# Side-chain replacements in a minibinder against a phage head closure protein

The target was a phage head closure protein.

Target sequence: MNIGKMNSRIKIEVRTYAIVSGKKVYEPWEEYYNTWCEVLDLIGQEKYDAYNSKLENSLKFKCRLCLLLKNLAKDIRLKTIGKEYRIMFNEMFYNIVFIDTLGNSKTEIMFQAIAVG

Starting binder sequence: SIRGLIRRLERMLAALNEGDLRKLNQAYSEAAHEAMQEGDEDTEENIEILEEANEESADPEAGRAFIREQIAEARARLQ

Co-folded model of the target and the binder:
Amino acid sequence: MNIGKMNSRIKIEVRTYAIVSGKKVYEPWEEYYNTWCEVLDLIGQEKYDAYNSKLENSLKFKCRLCLLLKNLAKDIRLKTIGKEYRIMFNEMFYNIVFIDTLGNSKTEIMFQAIAVG
Amino acid sequence: SIRGLIRRLERMLAALNEGDLRKLNQAYSEAAHEAMQEGDEDTEENIEILEEANEESADPEAGRAFIREQIAEARARLQ
């Protein structure tokens, strides 16, 4: 139990889009879910897998699992068309690049994300 | 604590009654965090109850029934 480690607050946002004449047309970002998490740095091999080696600002966000996060994870793994998600942490935005189910944990989930701005 | 569990379940039930899954999940997130911060001997069991309440609420009627049952059980133990 990581009682003392889930002390960081994040906001997860979602936006929808439609394909119009072959181009994505986005709606504004909307709040999806706010939660507490443990923020971890990438280490070793994980940095090489991040695929953006010149940016040392990739992070992992370990959160308590819930229905909204199960739905988000399903959308990302299935590459659901028409939706995009991002994480806001410390006034920076992160794009989710990998979802770690933590050995099919029923209580926690972890997102690996790369800063975009 | 039993009183903490009741309070947290009541907030989740209220959120579910508003018909908004996002509000339910927000109430769950705050409830689990509060229970973790209490850190008493019942913390894991209480968090499991809150987790199940969230999962059952994929069907709102099932979620309300589960939450009401857990509140009643917790109140009975409080006596």

All structures and effects on binding described here were computed, and none was measured in an experiment.

## 1. Glu30 to Met and Asn54 to Phe

In the starting binder, Glu30 on helix 2 formed a salt bridge with target Arg9. Binder Asn54, on helix 3, lay against target Cys66 and Leu67 and hydrogen-bonded to the Leu67 backbone. With Met and Phe in their places, predicted binding was weaker.

The candidate could not be placed reliably on the target, so its contacts were unknown. Losing either polar interaction may have mattered. The starting sequence remained the working design.

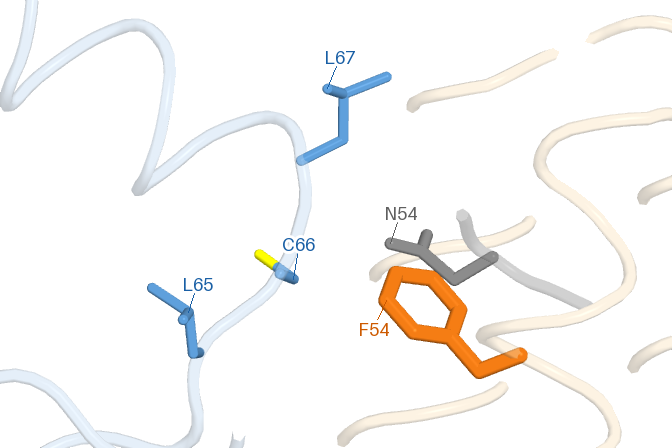
Binder Asn54 to Phe, with the old side chain gray, the new one orange, and target Leu65, Cys66 and Leu67 blue. Here and below, any dashes link polar atoms that lie close in one sampled model; the text counts only contacts that most of the models share.

## 2. Ala58 to Leu

Binder Ala58, on helix 3, rested against target Leu67. Enlarging it to Leu was predicted to be about neutral, and the working design kept Ala.

The leucine touched the same target residue and found no new partner. Elsewhere, one hydrogen bond appeared while another, along with some packing, disappeared. Extra hydrophobic bulk here seemed to offer little.

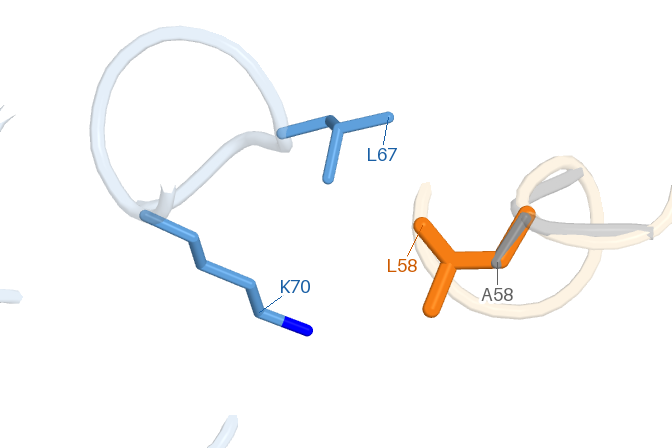
Binder Ala58 to Leu near target Leu67 and Lys70, with the old binder laid onto the new pose.

## 3. Leu21 to Phe and Asn54 to Trp

This candidate put aromatic rings at binder Leu21, which only grazed target Leu67 from helix 2, and at binder Asn54, which contacted target Cys66 and Leu67. The pair was predicted to be deleterious and was dropped.

No dependable pose emerged. Both candidates with a large ring at position 54 had now fared poorly, suggesting limited room there, although each carried a second replacement that could have been responsible.

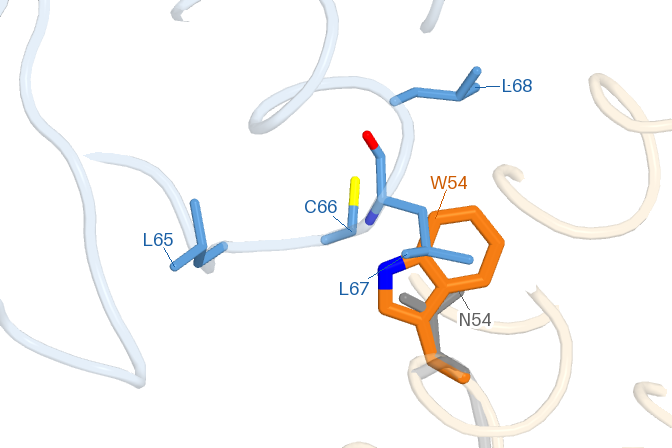
Binder Asn54 to Trp, laid onto the earlier design's pose beside target Leu65 through Leu68.

## 4. Ser29 to Met

On helix 2, binder Ser29 touched target Tyr33 and hydrogen-bonded to target Thr35. Replacing it alone with Met reduced predicted binding, so Ser stayed.

The modelled complex was too uncertain to show new contacts. Methionine is longer than serine and lacks its hydroxyl, so a lost hydrogen bond and crowding were both plausible causes.

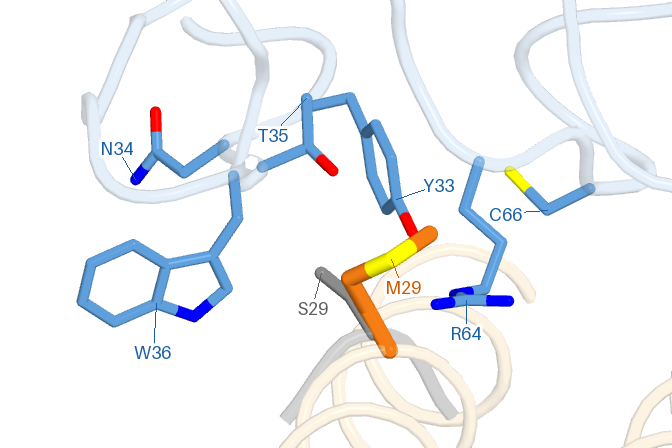
Binder Ser29 to Met among target Tyr33 through Trp36, Arg64 and Cys66.

## 5. Asn25 to Asp

Binder Asn25, on helix 2, sat among target Tyr33, Cys66 and Leu68 and hydrogen-bonded to the backbone of target Leu67 and Leu68. With Asp, of nearly the same shape but negatively charged, predicted binding was much stronger. This candidate became the working design.

Asp25 kept those contacts, added packing against target Leu67, and bonded through its own backbone to target Tyr33, though a few contacts elsewhere were lost. Target Leu67 and Leu68 lay at the start of a helix, where backbone NH groups typically lack partners. A carboxylate accepts hydrogen bonds from such groups well and suits the partial positive charge of a helix's first turn, which probably explained the gain.

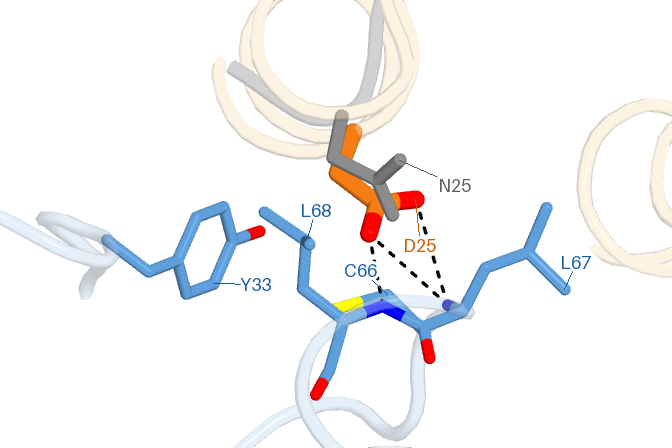
Binder Asn25 to Asp with target Tyr33, Cys66, Leu67 and Leu68.

## 6. Ser29 to Asn and Met36 to Glu

Both replacements fell on binder helix 2, where Ser29 hydrogen-bonded to target Thr35 and Met36 lay against target Ile3 and Gly4. Together they improved predicted binding, and both were carried forward.

Asn29 preserved the bond to Thr35 and also packed against that residue. Glu36 exchanged the methionine's contacts for a salt bridge with target Arg64. A snugger polar fit and a new charge pair could each have helped, but their shares could not be separated.

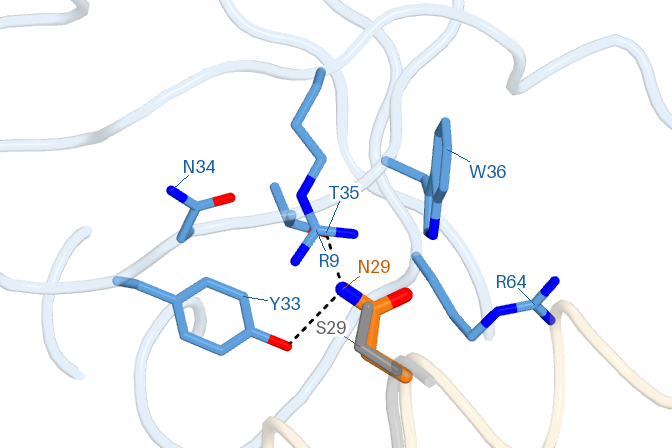
Binder Ser29 to Asn with target Arg9, Tyr33 through Trp36, and Arg64.

## 7. Asp25 to Gln and Tyr28 to Phe

Binder Asp25 held the backbone of target Leu67 and Leu68, while binder Tyr28, one turn along the helix, leaned on target Arg64 and Cys66. Changing them to Gln and Phe was predicted to be very harmful, and neither was kept.

Phe28 retained the tyrosine's packing partners. Gln25, however, lost the hydrogen bonds to target Leu68 and Tyr33 and the packing against Leu67, and new contacts elsewhere did not compensate. The longer, uncharged residue at 25 was the likelier cause, though a role for the missing tyrosine hydroxyl could not be excluded.

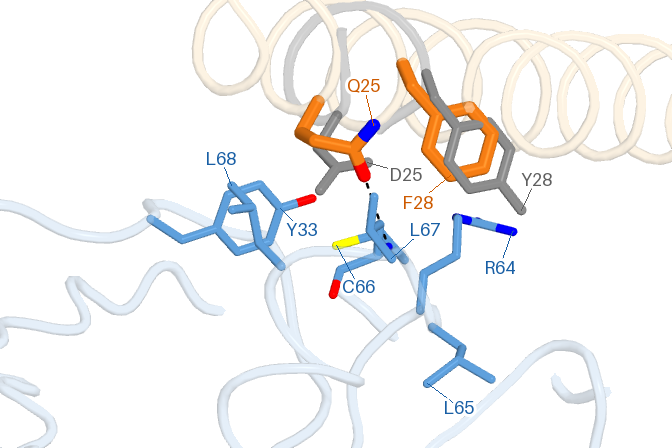
Binder Asp25 to Gln and Tyr28 to Phe beside target Tyr33 and Arg64 through Leu68.

## 8. Asp25 to Gln and Glu30 to Lys

Gln again replaced binder Asp25 at the start of the target helix. This time Lys also replaced binder Glu30, which paired with target Arg9 and hydrogen-bonded to target Trp36. Predicted binding was much weaker, and the working design stood.

Without a trustworthy pose, only chemistry could suggest why. The candidate lacked the carboxylate at 25 and put a positive charge where Arg9 would be expected to repel it.

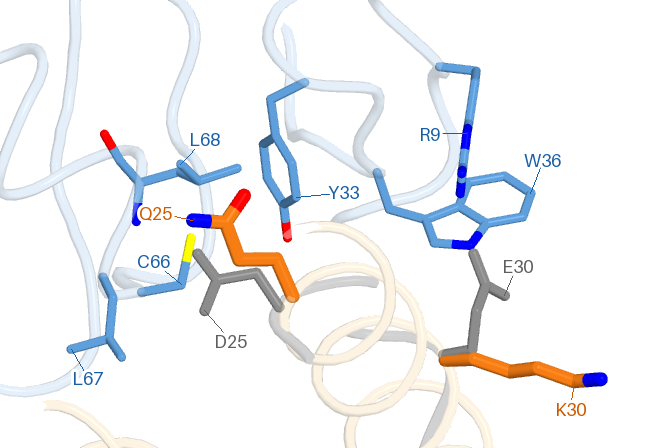
Binder Asp25 to Gln and Glu30 to Lys, laid onto the earlier design's pose with target Arg9, Tyr33, Trp36 and Cys66 through Leu68.

## 9. Arg22 to Leu and Tyr28 to Met

Binder Arg22 reached from helix 2 to hydrogen-bond with the backbone of target Glu31 and touched target Leu68. Binder Tyr28 covered target Arg64 and Cys66. Substituting Leu and Met greatly reduced predicted binding, so both were discarded.

Leu22 contacted target Tyr33 and Leu68 but could not make the hydrogen bond, and Met28 reached only Arg64. Binder Glu51 gained a salt bridge to that arginine, apparently too little to offset the losses.

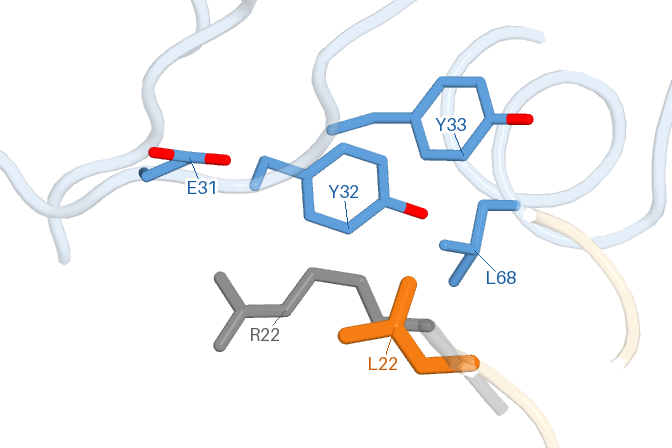
Binder Arg22 to Leu near target Glu31, Tyr32, Tyr33 and Leu68.

## 10. Leu21 to Ile and His33 to Ala

In the working design, Leu21 nestled against target Leu67 and Leu68, and His33, farther along helix 2, lay on target Trp36. The change to Ile and Ala was predicted to be strongly deleterious and was not retained.

Ile21 kept both leucine contacts, whereas Ala33 left Trp36 and merely brushed target Arg64. Binder Glu30 also lost its links to target Arg9 and Trp36, and binder Asn29 its packing against target Thr35. This pattern pointed toward the missing histidine ring, which may have steadied its neighbours.

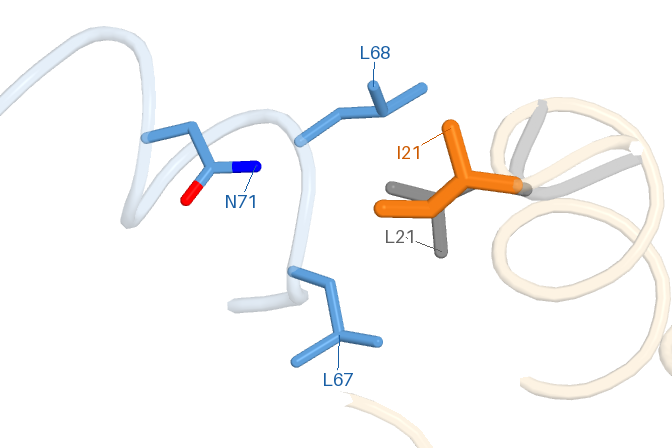
Binder Leu21 to Ile with target Leu67, Leu68 and Asn71.

## 11. Gln26 to Ser and Tyr28 to Asn

Two side chains on binder helix 2 were shortened. Gln26 had touched target Tyr33 and bonded to the backbone of target Asn34, and Tyr28 had met target Arg64 and Cys66. Predicted binding became far weaker, leaving the working design as it was.

Ser26 hardly reached its former partners, and Asn28 made only glancing contact with Arg64. Both seemed too short to span the gap to the target.

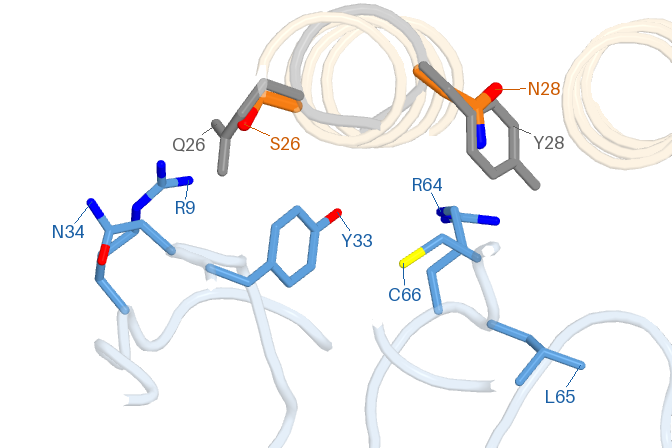
Binder Gln26 to Ser and Tyr28 to Asn with target Arg9, Tyr33, Asn34 and Arg64 through Cys66.

## 12. Ala31 to Gly and Glu55 to Gln

Binder Ala31, on helix 2, had no lasting contact with the target, and binder Glu55, on helix 3, only skimmed target Leu67 and Lys70. Replacing them with Gly and Gln was predicted to be beneficial, and both entered the working design.

Gln55 hydrogen-bonded to the backbone of target Lys106, in a loop, while Gly31 still had no steady partner. Binder His33 gained a bond to the backbone of target Met6, and binder Asn54 settled against target Cys66. Unlike a carboxylate, an amide can donate a hydrogen bond, which may have favored Gln55, but an indirect effect of the glycine remained possible.

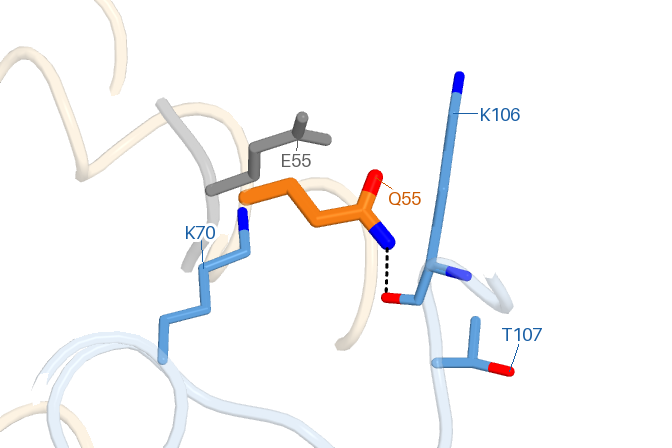
Binder Glu55 to Gln near target Lys70, Lys106 and Thr107.

## 13. Leu21 to Met

Binder Leu21, in contact with target Leu67 and Leu68, was exchanged for the more flexible Met. Predicted binding was essentially unchanged, and Leu was retained.

Met21 met the same two leucines, suggesting that this patch accepted more than one aliphatic shape. The bond from binder His33 to target Met6 disappeared at no evident cost.

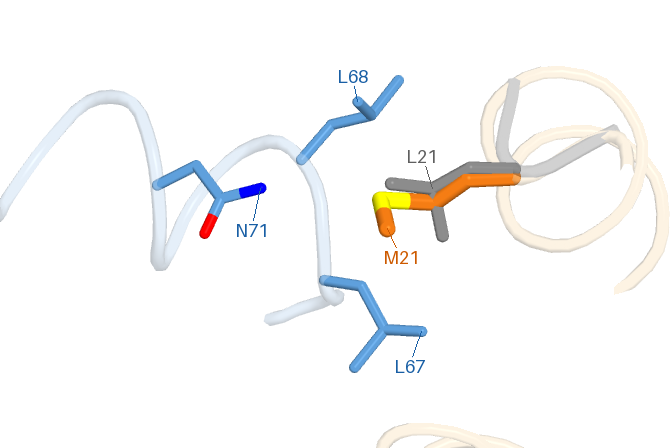
Binder Leu21 to Met beside target Leu67, Leu68 and Asn71.

## 14. Glu44 to Arg and Glu51 to Arg

This candidate reversed two charges on binder helix 3, where Glu44 had no consistent target partner and Glu51 touched target Thr107. The reversals were predicted to be very harmful and were left behind.

No reliable arrangement of the complex was found. The added positive charge may have been repelled by basic target residues such as Arg64, but there were no contacts to confirm this.

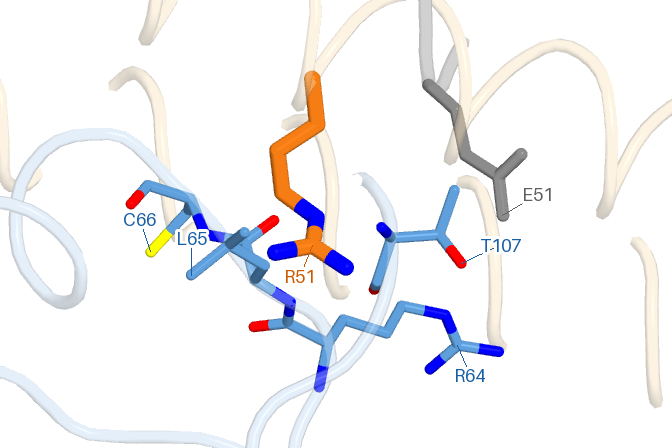
Binder Glu51 to Arg, laid onto the earlier design's pose with target Arg64, Leu65, Cys66 and Thr107.

## 15. Gln55 to Glu and Ser57 to Met

On binder helix 3, Gln55, bonded to the backbone of target Lys106, was returned to Glu. Binder Ser57, scarcely in contact with target Leu67, became Met. Predicted binding was reduced, and neither replacement was adopted.

Glu55 touched Lys106 without the hydrogen bond, and Met57 still barely reached Leu67. Binder Tyr28 and Asn54 came away from target Cys66, although Asn54 gained a bond to the backbone of target Leu65. The result fitted a preference for an amide at 55 without isolating it.

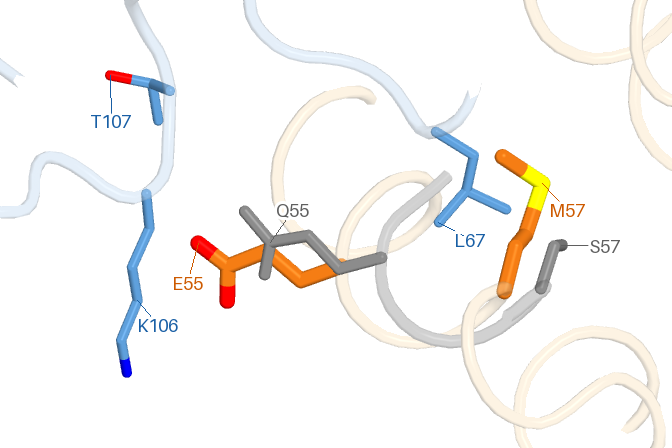
Binder Gln55 to Glu and Ser57 to Met with target Leu67, Lys106 and Thr107.

## 16. Arg22 to Asn and His33 to Asp

Binder Arg22 bonded to the backbone of target Glu31 and Tyr32 and touched target Leu68. Binder His33 bonded to the backbone of target Met6 and rested on target Trp36. With Asn and Asp there, predicted binding was much weaker, and the candidate was set aside.

Asn22 lost the Glu31 bond, and Asp33 traded both histidine contacts for a salt bridge with target Arg64. Binder Asn29 switched from target Thr35 to Tyr33 and Arg64, and binder Glu30 lost its bridge to target Arg9. The new interactions were apparently worth less than those they displaced.

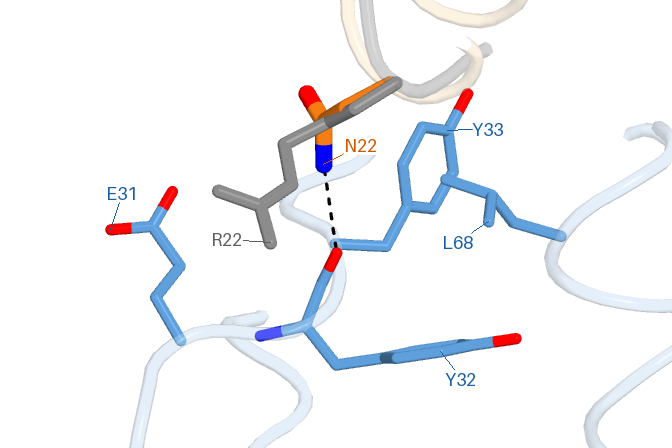
Binder Arg22 to Asn with target Glu31, Tyr32, Tyr33 and Leu68.

## 17. Asp25 to Glu and Glu36 to Ala

Binder Asp25, bonded to the backbone of target Leu67 and Leu68, was lengthened to Glu, while binder Glu36, the partner of target Arg64, was trimmed to Ala. This combination was predicted to be strongly deleterious and went no further.

Despite keeping the charge, Glu25 lost both of those backbone bonds, suggesting that reach mattered too. Ala36 could form no salt bridge, and binder Tyr28 and Asn54 lost contact with target Cys66. Either replacement could have accounted for much of the decline.

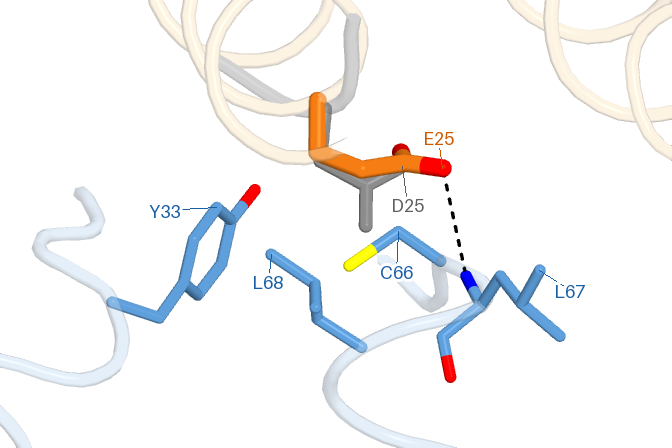
Binder Asp25 to Glu among target Tyr33, Cys66, Leu67 and Leu68.

## 18. Glu51 to Asp

Binder Glu51, lying against target Thr107, was shortened by one methylene to Asp. This single replacement greatly reduced predicted binding, so Glu stayed.

Asp51 still touched Thr107, so the local contacts did not explain the result. Binder Arg22 lost its bond to target Glu31, and binder Tyr28 and Asn54 left target Cys66, while helix 3 gained contacts with target Leu65 and Lys106. The binder as a whole may have shifted.

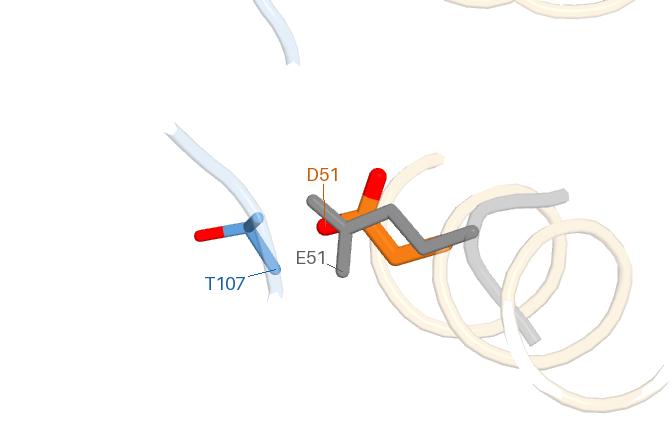
Binder Glu51 to Asp beside target Thr107.

## The best design and what the target favors

Candidate 12 was the best overall, with much stronger predicted binding than the start. It carried Asn25 to Asp, Ser29 to Asn, Ala31 to Gly, Met36 to Glu and Glu55 to Gln.

Final binder sequence: SIRGLIRRLERMLAALNEGDLRKLDQAYNEGAHEAEQEGDEDTEENIEILEEANQESADPEAGRAFIREQIAEARARLQ

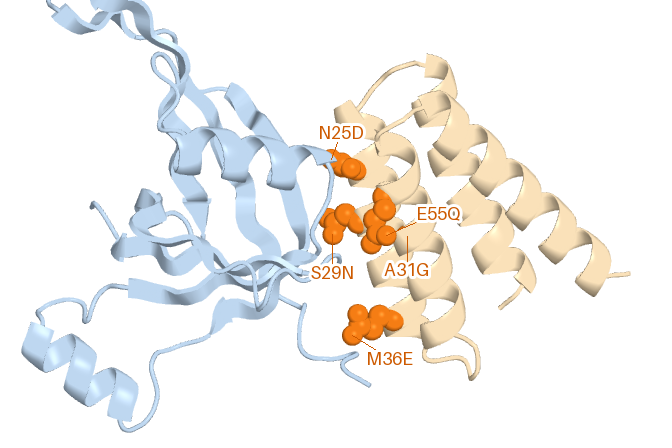
The whole final complex, with the target pale blue, the binder pale orange, and side chains that differ from the start as orange spheres.

Binder helix 2 carried most of the modelled interface. The clearest preference was for Asp25, a short carboxylate meeting the backbone of target Leu67 and Leu68. Around it, the predictions favored an aliphatic residue at binder position 21, long hydrogen-bonding side chains at 22 and 26, a ring at 28 over target Arg64 and Cys66, and a compact polar residue at 29 for target Thr35. They also favored binder His33 against target Trp36, and binder Glu30 and Glu36 opposite target Arg9 and Arg64. On binder helix 3, they favored Glu51, Asn54 and Gln55. Many of these preferences rested on paired replacements and were correspondingly less certain.

The predictions argued against lengthening binder residue 25, shortening 22, 26, 28, 33 or 51, placing bulky hydrophobic groups at 29 or 54, and turning the binder's acidic residues basic. Keeping the charge was no guarantee of a harmless replacement, since side-chain length also appeared to matter against this target.